Nanobody design against uracil-DNA glycosylase

This site on a Mycoplasmatota uracil-DNA glycosylase mixes exposed hydrophobic side chains with charged and polar groups, many of them on loops. A binder has to cover the former while compensating the latter for the water it displaces. Nothing here has been assayed: structures and binding outcomes alike are predictions.

Target sequence: MIEQLNTDWKEVIENLKKETWFKNLLDQVSLLYKKQVVYPEKENVFRCFNYFNVNETKVVILGQDPYYNPNQANGLAFSLFPGSKITKSLENIFKELESDLGYQRNNVDLTDWAKQGVLLLNTVLTVEAHKPLSHRYLKWNMFTDYIISYINKHVNHVVFVLWGNEAKQKIPMINQNKHTILSSSHPSPLSAHVSFFNSHIFSRINYDLSIHNLKEIIW

Starting nanobody: QVQLVESGGGLVQAGGSLRLSCAASRSDIKFPLMGWYRQAPGKQRELVADISDDGETKYADSVKGRFTIARDNAKNTAYLQMNSLKPEDTAVYYCNAYGDEEYDGSLWGQGTQVTVSS

In silico complex, binder last:
């Protein structure tokens, strides 16, 4: 898992192994990969950290847990393997992209966003096949809270994109003098009509990056 | 649109019982997972119990043996039977449901207040 990383995130996550709770989390996850069908593939669990160094983090987008059907979860929140049927949340994300920036996106693999410094981070990083949120009893939330706090402390400016009420619970962890929070309802068809549609999230992210002298994201 | 509507909260004396209901406003949407969270003032929202559509349950340690979660898949409704209530169970209780691949993501109810007097 961690040994697959080629960025300085590897040192950050390796150092967390000094904590008993994280070492136990990794042991539990390794056992579950032997006992269950678990998504994403073990090599992709930390994939979202493998495209940029810590100080190159520009945008954080939080997801819940990985997709739970075969050939879906690729280690990036909301992203799918190429050729997979688009999920309803990702379809709504692409509808907002088109209405906001005029761009019709068909590529369901969000690796190009990750390569530009978008951290696509699920708050629970593993799932048993066909059993959504089945791994939420693991301490993945402690891990992701640590990552958010680490970014808050060590990166000069990041745009945190917080979709839905659960993601908004992270607001107290974020220093709004350093970082920008952009929030709305979740893009799920269960909630997108509340405030996700017409939020202009993509242009708002790029405006904020621009006024902080950071290169905009090509979405 | 779909909503989760909680009911059954209220004021109860310690040692008493309440039964919470959470009904989805549409029966045609499948929810592989339904559950209850609670939030006391000044505290983080915590899982109380959840139940999968095949009947597997999980409980917080603080409620094991006192609370029972059940669901009726035909009515798209989850139930939380709360027995032997303690003042520390006082919180707003939120229903949560996770959709399938057609309605991916999660849905939250508006919450129902449970107050346990000593």
């Amino acid at each position: 898992m961690i040994e697959q990383l080629n960025t300085d995130w590897k040192e950050v996550i390796e150092n967390l192994k000094k904590e008993t709770w994280f070492k136990n989390l990794l042991d539990q996850v390794s056992l579950l990969y032997k006992k269950q069908v678990v998504y994403p593939e073990k090599e992709n669990v930390f994939r979202c950290f493998n495209y940029f160094n810590v100080n190159e983090t520009k945008v954080v987008i939080l997801g819940q847990d990985p997709y739970y059907n075969p050939n879906q979860a690729n280690g990036l929140a909301f992203s799918l393997f190429p050729g997979s049927k688009i999920t309803k949340s990702l379809e709504n994300i692409f509808k907002e992209l088109e209405s906001d920036l005029g761009y019709q996106r068909n590529n369901v693999d969000l690796t190009d966003w990750a390569k530009q410094g978008v951290l696509l981070l699920n708050t629970v990083l593993t799932v048993e096949a066909h059993k959504p949120l089945s791994h939420r009893y693991l301490k993945w939330n402690m891990f992701t809270d640590y990552i958010i706090s680490y970014i808050n402390k060590h990166v000069n400016h990041v745009v945190f994109v917080l979709w839905g009420n659960e993601a908004k619970q992270k607001i107290p962890m974020i220093n709004q003098n350093k970082h920008t929070i952009l929030s709305s309802s979740h893009p799920s068809p269960l909630s997108a009509h509340v405030s996700f549609f017409n939020s202009h999230i993509f242009s708002r992210i790029n405006y904020d990056l621009s006024i902080h002298n950071l290169k905009e994201i090509i979405w | 649109q779909v909503q989760l509507v909680e009911s059954g909260g209220g004021l109860v004396q310690a040692g008493g019982s309440l039964r919470l209901s959470c009904a989805a406003s549409r029966s045609d949407i499948k929810f592989p997972l339904m559950g209850w969270y609670r939030q006391a003032p000044g505290k983080q929202r915590e899982l109380v119990a959840d139940i999968s559509d095949d009947g597997e349950t999980k409980y917080a340690d603080s409620v094991k043996g006192r609370f029972t979660i059940a669901r009726d898949n035909a009515k798209n409704t989850a139930y939380l039977q709360m027995n032997s209530l303690k003042p520390e169970d006082t919180a707003v209780y939120y229903c949560n449901a996770y959709g399938d691949e057609e309605y991916d993501g999660s849905l939250w109810g508006q919450g129902t207040q449970v107050t346990v007097s000593s």

Numbering runs sequentially along each chain and follows no antibody scheme. Each mutant is made from the working design, the best so far, and compared with it. All replacements are in the binder.

The first mutant is D100→V + D104→L, both in CDR3. D100 only grazes target Y68, whereas D104 hydrogen-bonds to target S89 and, through its backbone, S188. If these replacements are made, binding is likely to be far poorer. No reliable pose emerges, possibly because leucine cannot accept the hydrogen bonds that aspartate does.

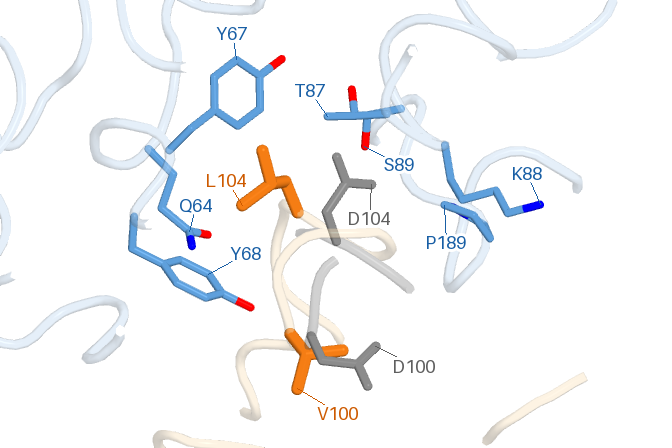
D100→V + D104→L near target Y68, K88 and S89, with old side chains gray, new ones orange and target residues blue. Each close-up shows one of several predicted models, with close polar atoms joined by dashes; some don't hold up in repeat predictions, and the text doesn't count them.

Y98→M + L107→Y also changes CDR3. Y98 hydrogen-bonds to target D65 and rests against P132 and L133, while binder L107 lies against target L190. This mutant looks like a worse binder than the working design in the prediction. The pose shifts, M98 keeps only target L133, Y107 scarcely reaches target L190, and binder D104 loses part of its contact with target S89. Either change of shape could be unsettling the loop.

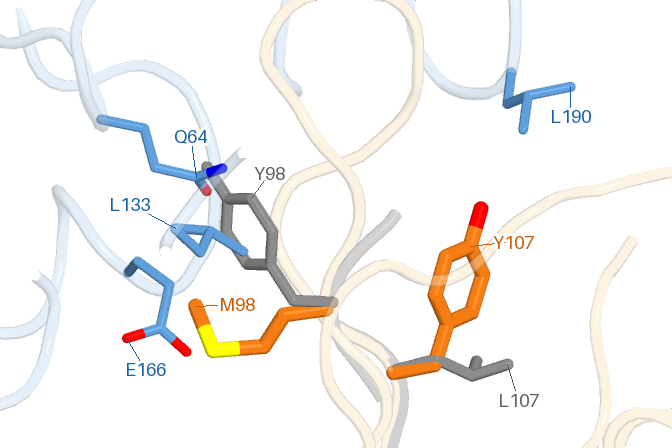
Y98→M + L107→Y near target Q64, L133, E166 and L190, with the old binder laid onto the new pose.

K30→R + L33→V alters CDR1, where K30 has no lasting target contact and L33 sits against target L133 and R136. In this mutant, the binder's predicted hold is far stronger, and both replacements enter the working design. V33 meets target P132 and L133. Binder L47, D50 and K58 gain contacts with target R136, Y137 and S134 respectively, although hydrogen bonds to target D65 and Y68 disappear. The smaller valine may let this target loop settle closer, but its effect cannot be separated from that of R30, which still has no steady partner.

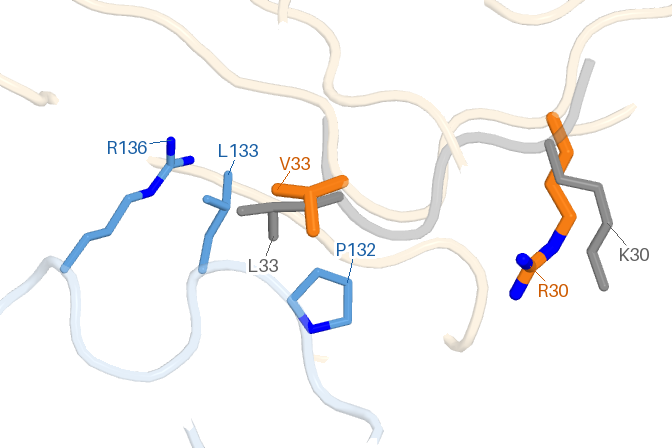
K30→R + L33→V, shown with target P132, L133 and R136.

I29→V + D50→L + K58→I spans CDR1 and CDR2. I29 touches target L190, D50 forms a salt bridge with target R136, K58 hydrogen-bonds to the backbone of target S134, and both charged residues contact target Y137. Carrying these replacements, the binder is predicted to form a stronger interaction, and all three join the working design. V29 has no steady contact, L50 lies against target R136, and I58 against target S134 and Y137. In the binder's framework, Q44 and the R45 backbone gain hydrogen bonds to target K170 and Q169 respectively. Nonpolar packing and these added bonds may together outweigh the lost salt bridge.

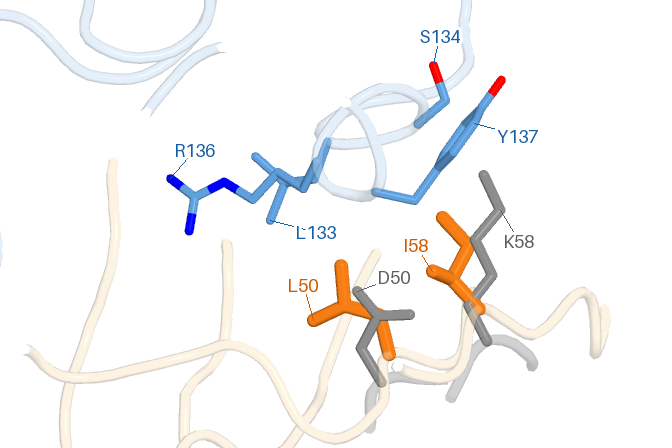
D50→L + K58→I beside target L133, S134, R136 and Y137.

V33→Y + Y98→I replaces a CDR1 and a CDR3 residue that both rest on target P132 and L133. The mutant shows far poorer predicted binding. It cannot be placed with confidence, so it is only an inference that this patch needs its small and aromatic partners in their existing arrangement.

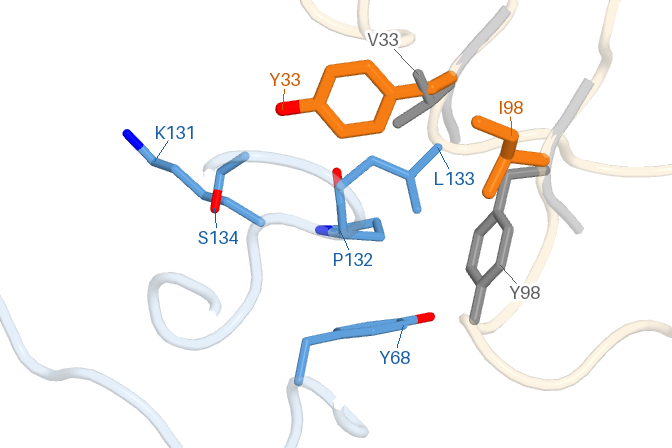
V33→Y + Y98→I laid onto the working design's pose near target Y68, P132 and L133.

Y98→H + E101→L + E102→N lies within CDR3. Y98 covers target P132 and L133, E101 hydrogen-bonds to target N69, and E102 brushes target K88 and P189. With these replacements, binding is expected to be much poorer. There is no dependable pose to inspect, but histidine offers less hydrophobic surface than tyrosine, and a leucine side chain cannot hydrogen-bond.

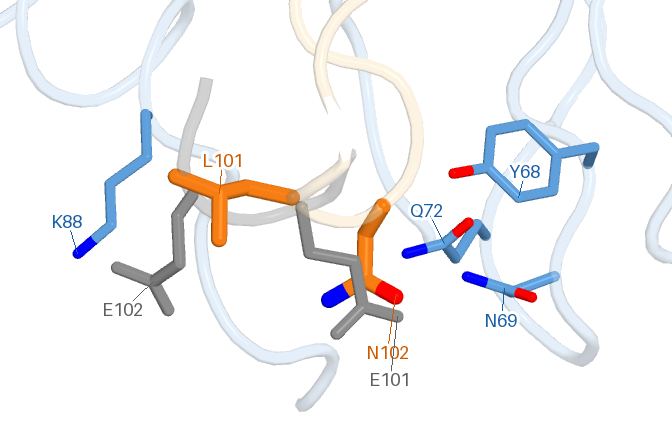
E101→L + E102→N laid onto the working design's pose near target Y68, N69, Q72 and K88.

E101→D + D104→S shortens two CDR3 side chains, the first bonded to target N69 and the second engaging target K88 and S89. As modelled, this looks like a far worse binder than the working design. D101 bonds to target N69 and Q72, and S104 retains bonds to target S89 and S188. However, the packing at position 104 and its bond to the target S89 backbone vanish, as do framework bonds to target Q169 and K170. Serine may be only a partial substitute for aspartate, though D101 could share the blame.

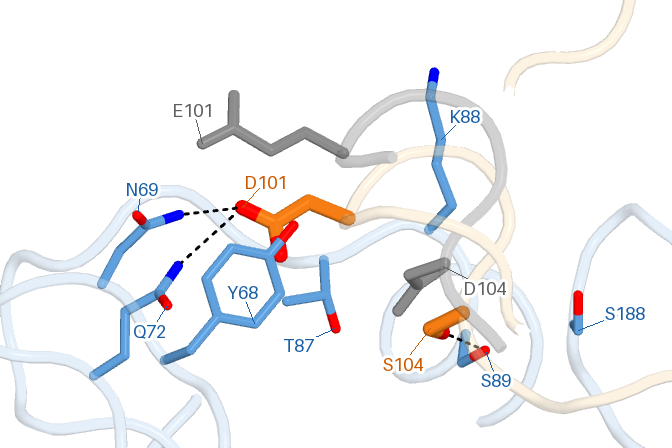
E101→D + D104→S among target N69, Q72, K88, S89 and S188.

E102→L + D104→I makes two acidic CDR3 residues hydrophobic. E102 skims target K88 and P189, while D104 is hydrogen-bonded to target S89 and S188. In this mutant, the computed hold on the target is far weaker. No convincing pose is found, which is consistent with a need for the carboxylate at 104 but does not prove it.

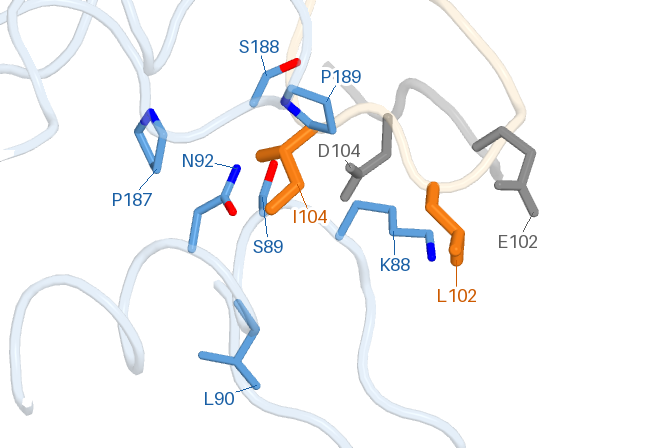
E102→L + D104→I laid onto the working design's pose near target K88, S89, S188 and P189.

L50→P + Y103→F changes a CDR2 contact with target R136 and a CDR3 contact with target L190. Carrying this pair, the binder forms a much weaker predicted interaction. F103 still meets target L190, but P50 has no steady partner, binder I58 leaves target S134, and the Q44 and R45 framework bonds gained earlier are lost. Proline is the likelier cause, since it removes a backbone hydrogen-bond donor and can distort a strand.

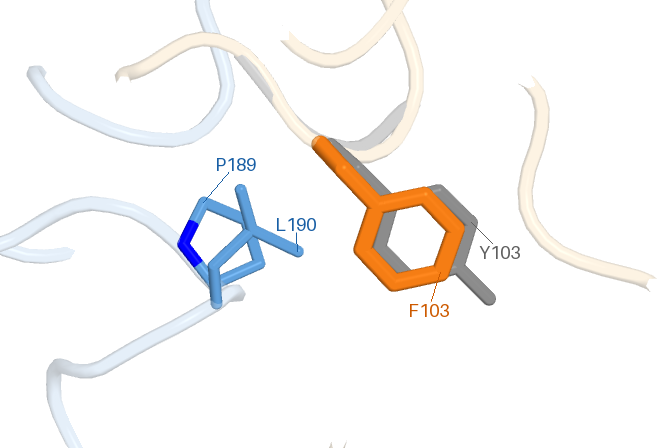
Y103→F beside target P189 and L190.

G99→I + L107→V redistributes CDR3 bulk around target L190, which G99 hardly reaches and L107 presses against. The mutant shows much poorer modelled binding. I99 takes up that contact as V107 largely withdraws. Despite new contacts with target Y68 and S188, binder D104 loses its packing against target K88 and its backbone bond to S89. Replacing the flexible glycine may reshape the loop.

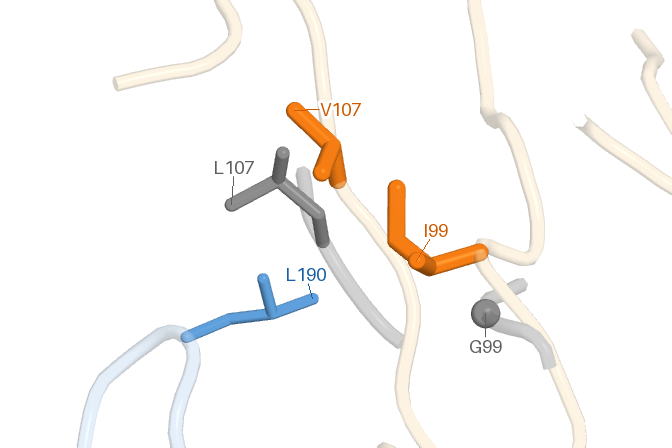
G99→I + L107→V around target L190.

R30→E + E56→I + S106→D involves every CDR. R30 has no steady partner, E56 forms a salt bridge with target K131, and S106 grazes target L190. If all three are replaced, binding is likely to be far poorer. The pose is uncertain. Isoleucine cannot keep the salt bridge, but the new negative charges could also be responsible.

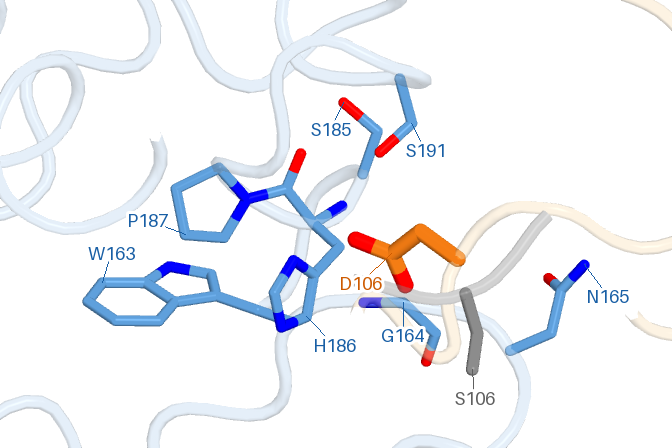
S106→D laid onto the working design's pose near target N165, H186 and S191.

G99→I + S106→K enlarges two small CDR3 residues that only brush target L190. The prediction makes this look like a much worse binder than the working design. No pose is trustworthy, though this and the earlier G99→I mutant suggest that the loop accommodates extra bulk poorly.

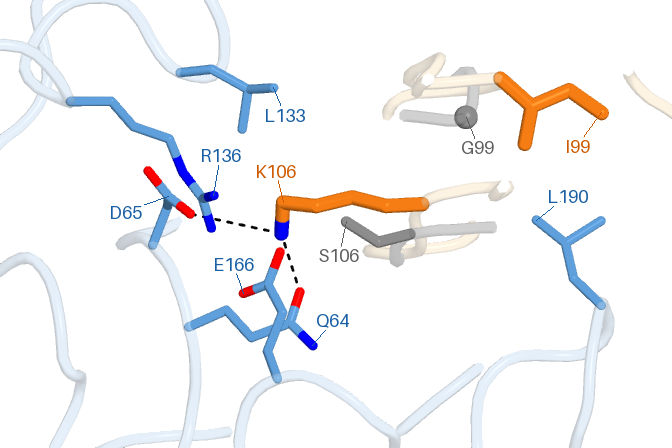
G99→I + S106→K, shown with target Q64, D65, E166 and L190.

P32→L + Y98→H + D104→N combines CDR1 and CDR3 changes. P32 lightly touches target P132, Y98 covers target P132 and L133, and D104 engages target K88, S89 and S188. Here the binder's expected hold is far weaker. Without a reliable pose the cause stays open, although asparagine, while similar in shape to aspartate, gives up its charge.

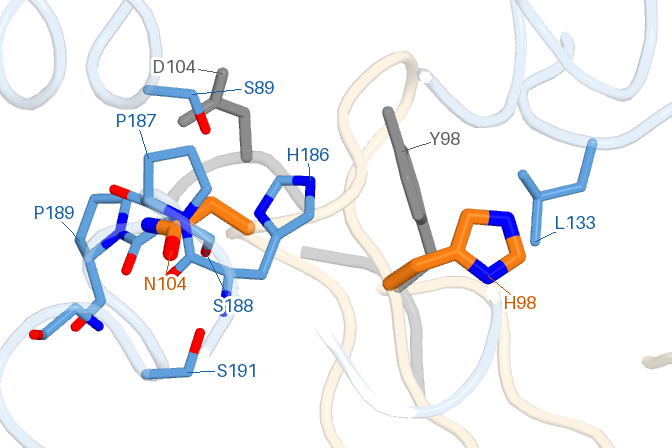
Y98→H + D104→N laid onto the working design's pose near target S89, L133 and S188.

D100→F + L107→I alters CDR3, where D100 grazes target Y68 and L107 rests on target L190. With this pair, the binder's computed interaction is far weaker than the working design's. F100 finds no steady partner, while I107 keeps target L190. CDR3 gains contacts with target Y68, F78 and P189, but binder D104 leaves target K88, and the Q44 and R45 framework bonds to target K170 and Q169 disappear. These mixed changes do not clearly explain so large a loss.

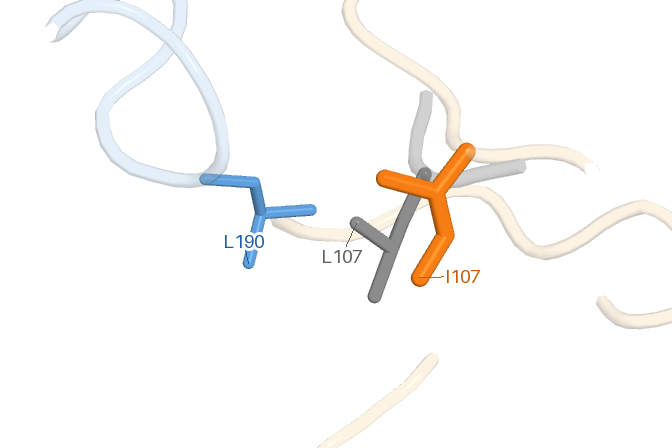
L107→I beside target L190.

F31→I + I58→V trims two hydrophobic residues, F31 in CDR1 against target L190 and I58 in CDR2 against target S134 and Y137. The mutant shows far poorer predicted binding. No dependable pose results. The smaller side chains may leave either contact underfilled.

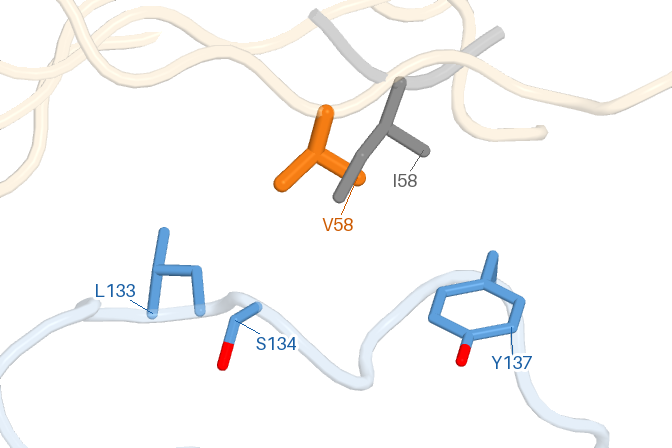
I58→V near target L133, S134 and Y137.

The best design overall carries I29→V + K30→R + L33→V + D50→L + K58→I. Its interface is confidently modelled, and it is predicted to bind far better than the starting nanobody.

Its sequence: QVQLVESGGGLVQAGGSLRLSCAASRSDVRFPVMGWYRQAPGKQRELVALISDDGETIYADSVKGRFTIARDNAKNTAYLQMNSLKPEDTAVYYCNAYGDEEYDGSLWGQGTQVTVSS

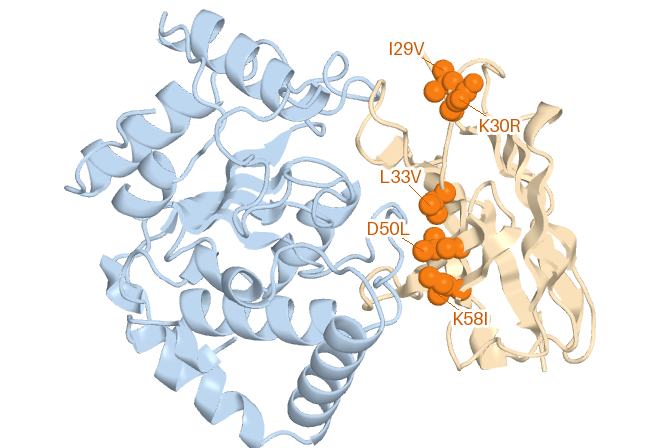
The whole complex, with the target pale blue, the binder pale orange and side chains that differ from the start as orange spheres.

The predictions favor closely fitted hydrophobic side chains along the target loop from P132 to Y137. Binder V33 and Y98 supply a small and an aromatic partner for target P132 and L133, binder L47 and L50 lie against target R136, and binder I58 covers target S134 and Y137. Polar contacts accompany these, from binder E56 to target K131 and from binder Y37 to target R136. A second hydrophobic cluster, binder F31, Y103 and L107, surrounds target L190.

Elsewhere the predictions favor hydrogen bonding, with aspartate at binder position 104 for target S89 and glutamate at 101 for target N69. Framework Q39, Q44 and R45 reach the target helix bearing Q169 and K170, and several poorer mutants lose bonds there without any framework replacement.

The changes to avoid, on these predictions, are replacing D104, Y98 or L107, enlarging G99 or S106, trimming F31 and I58 together, and putting tyrosine at 33 or proline at 50. Every mutant combines replacements, so each preference is an inference, best supported at binder positions 98 and 104, where varied substitutes all accompany poorer predicted binding.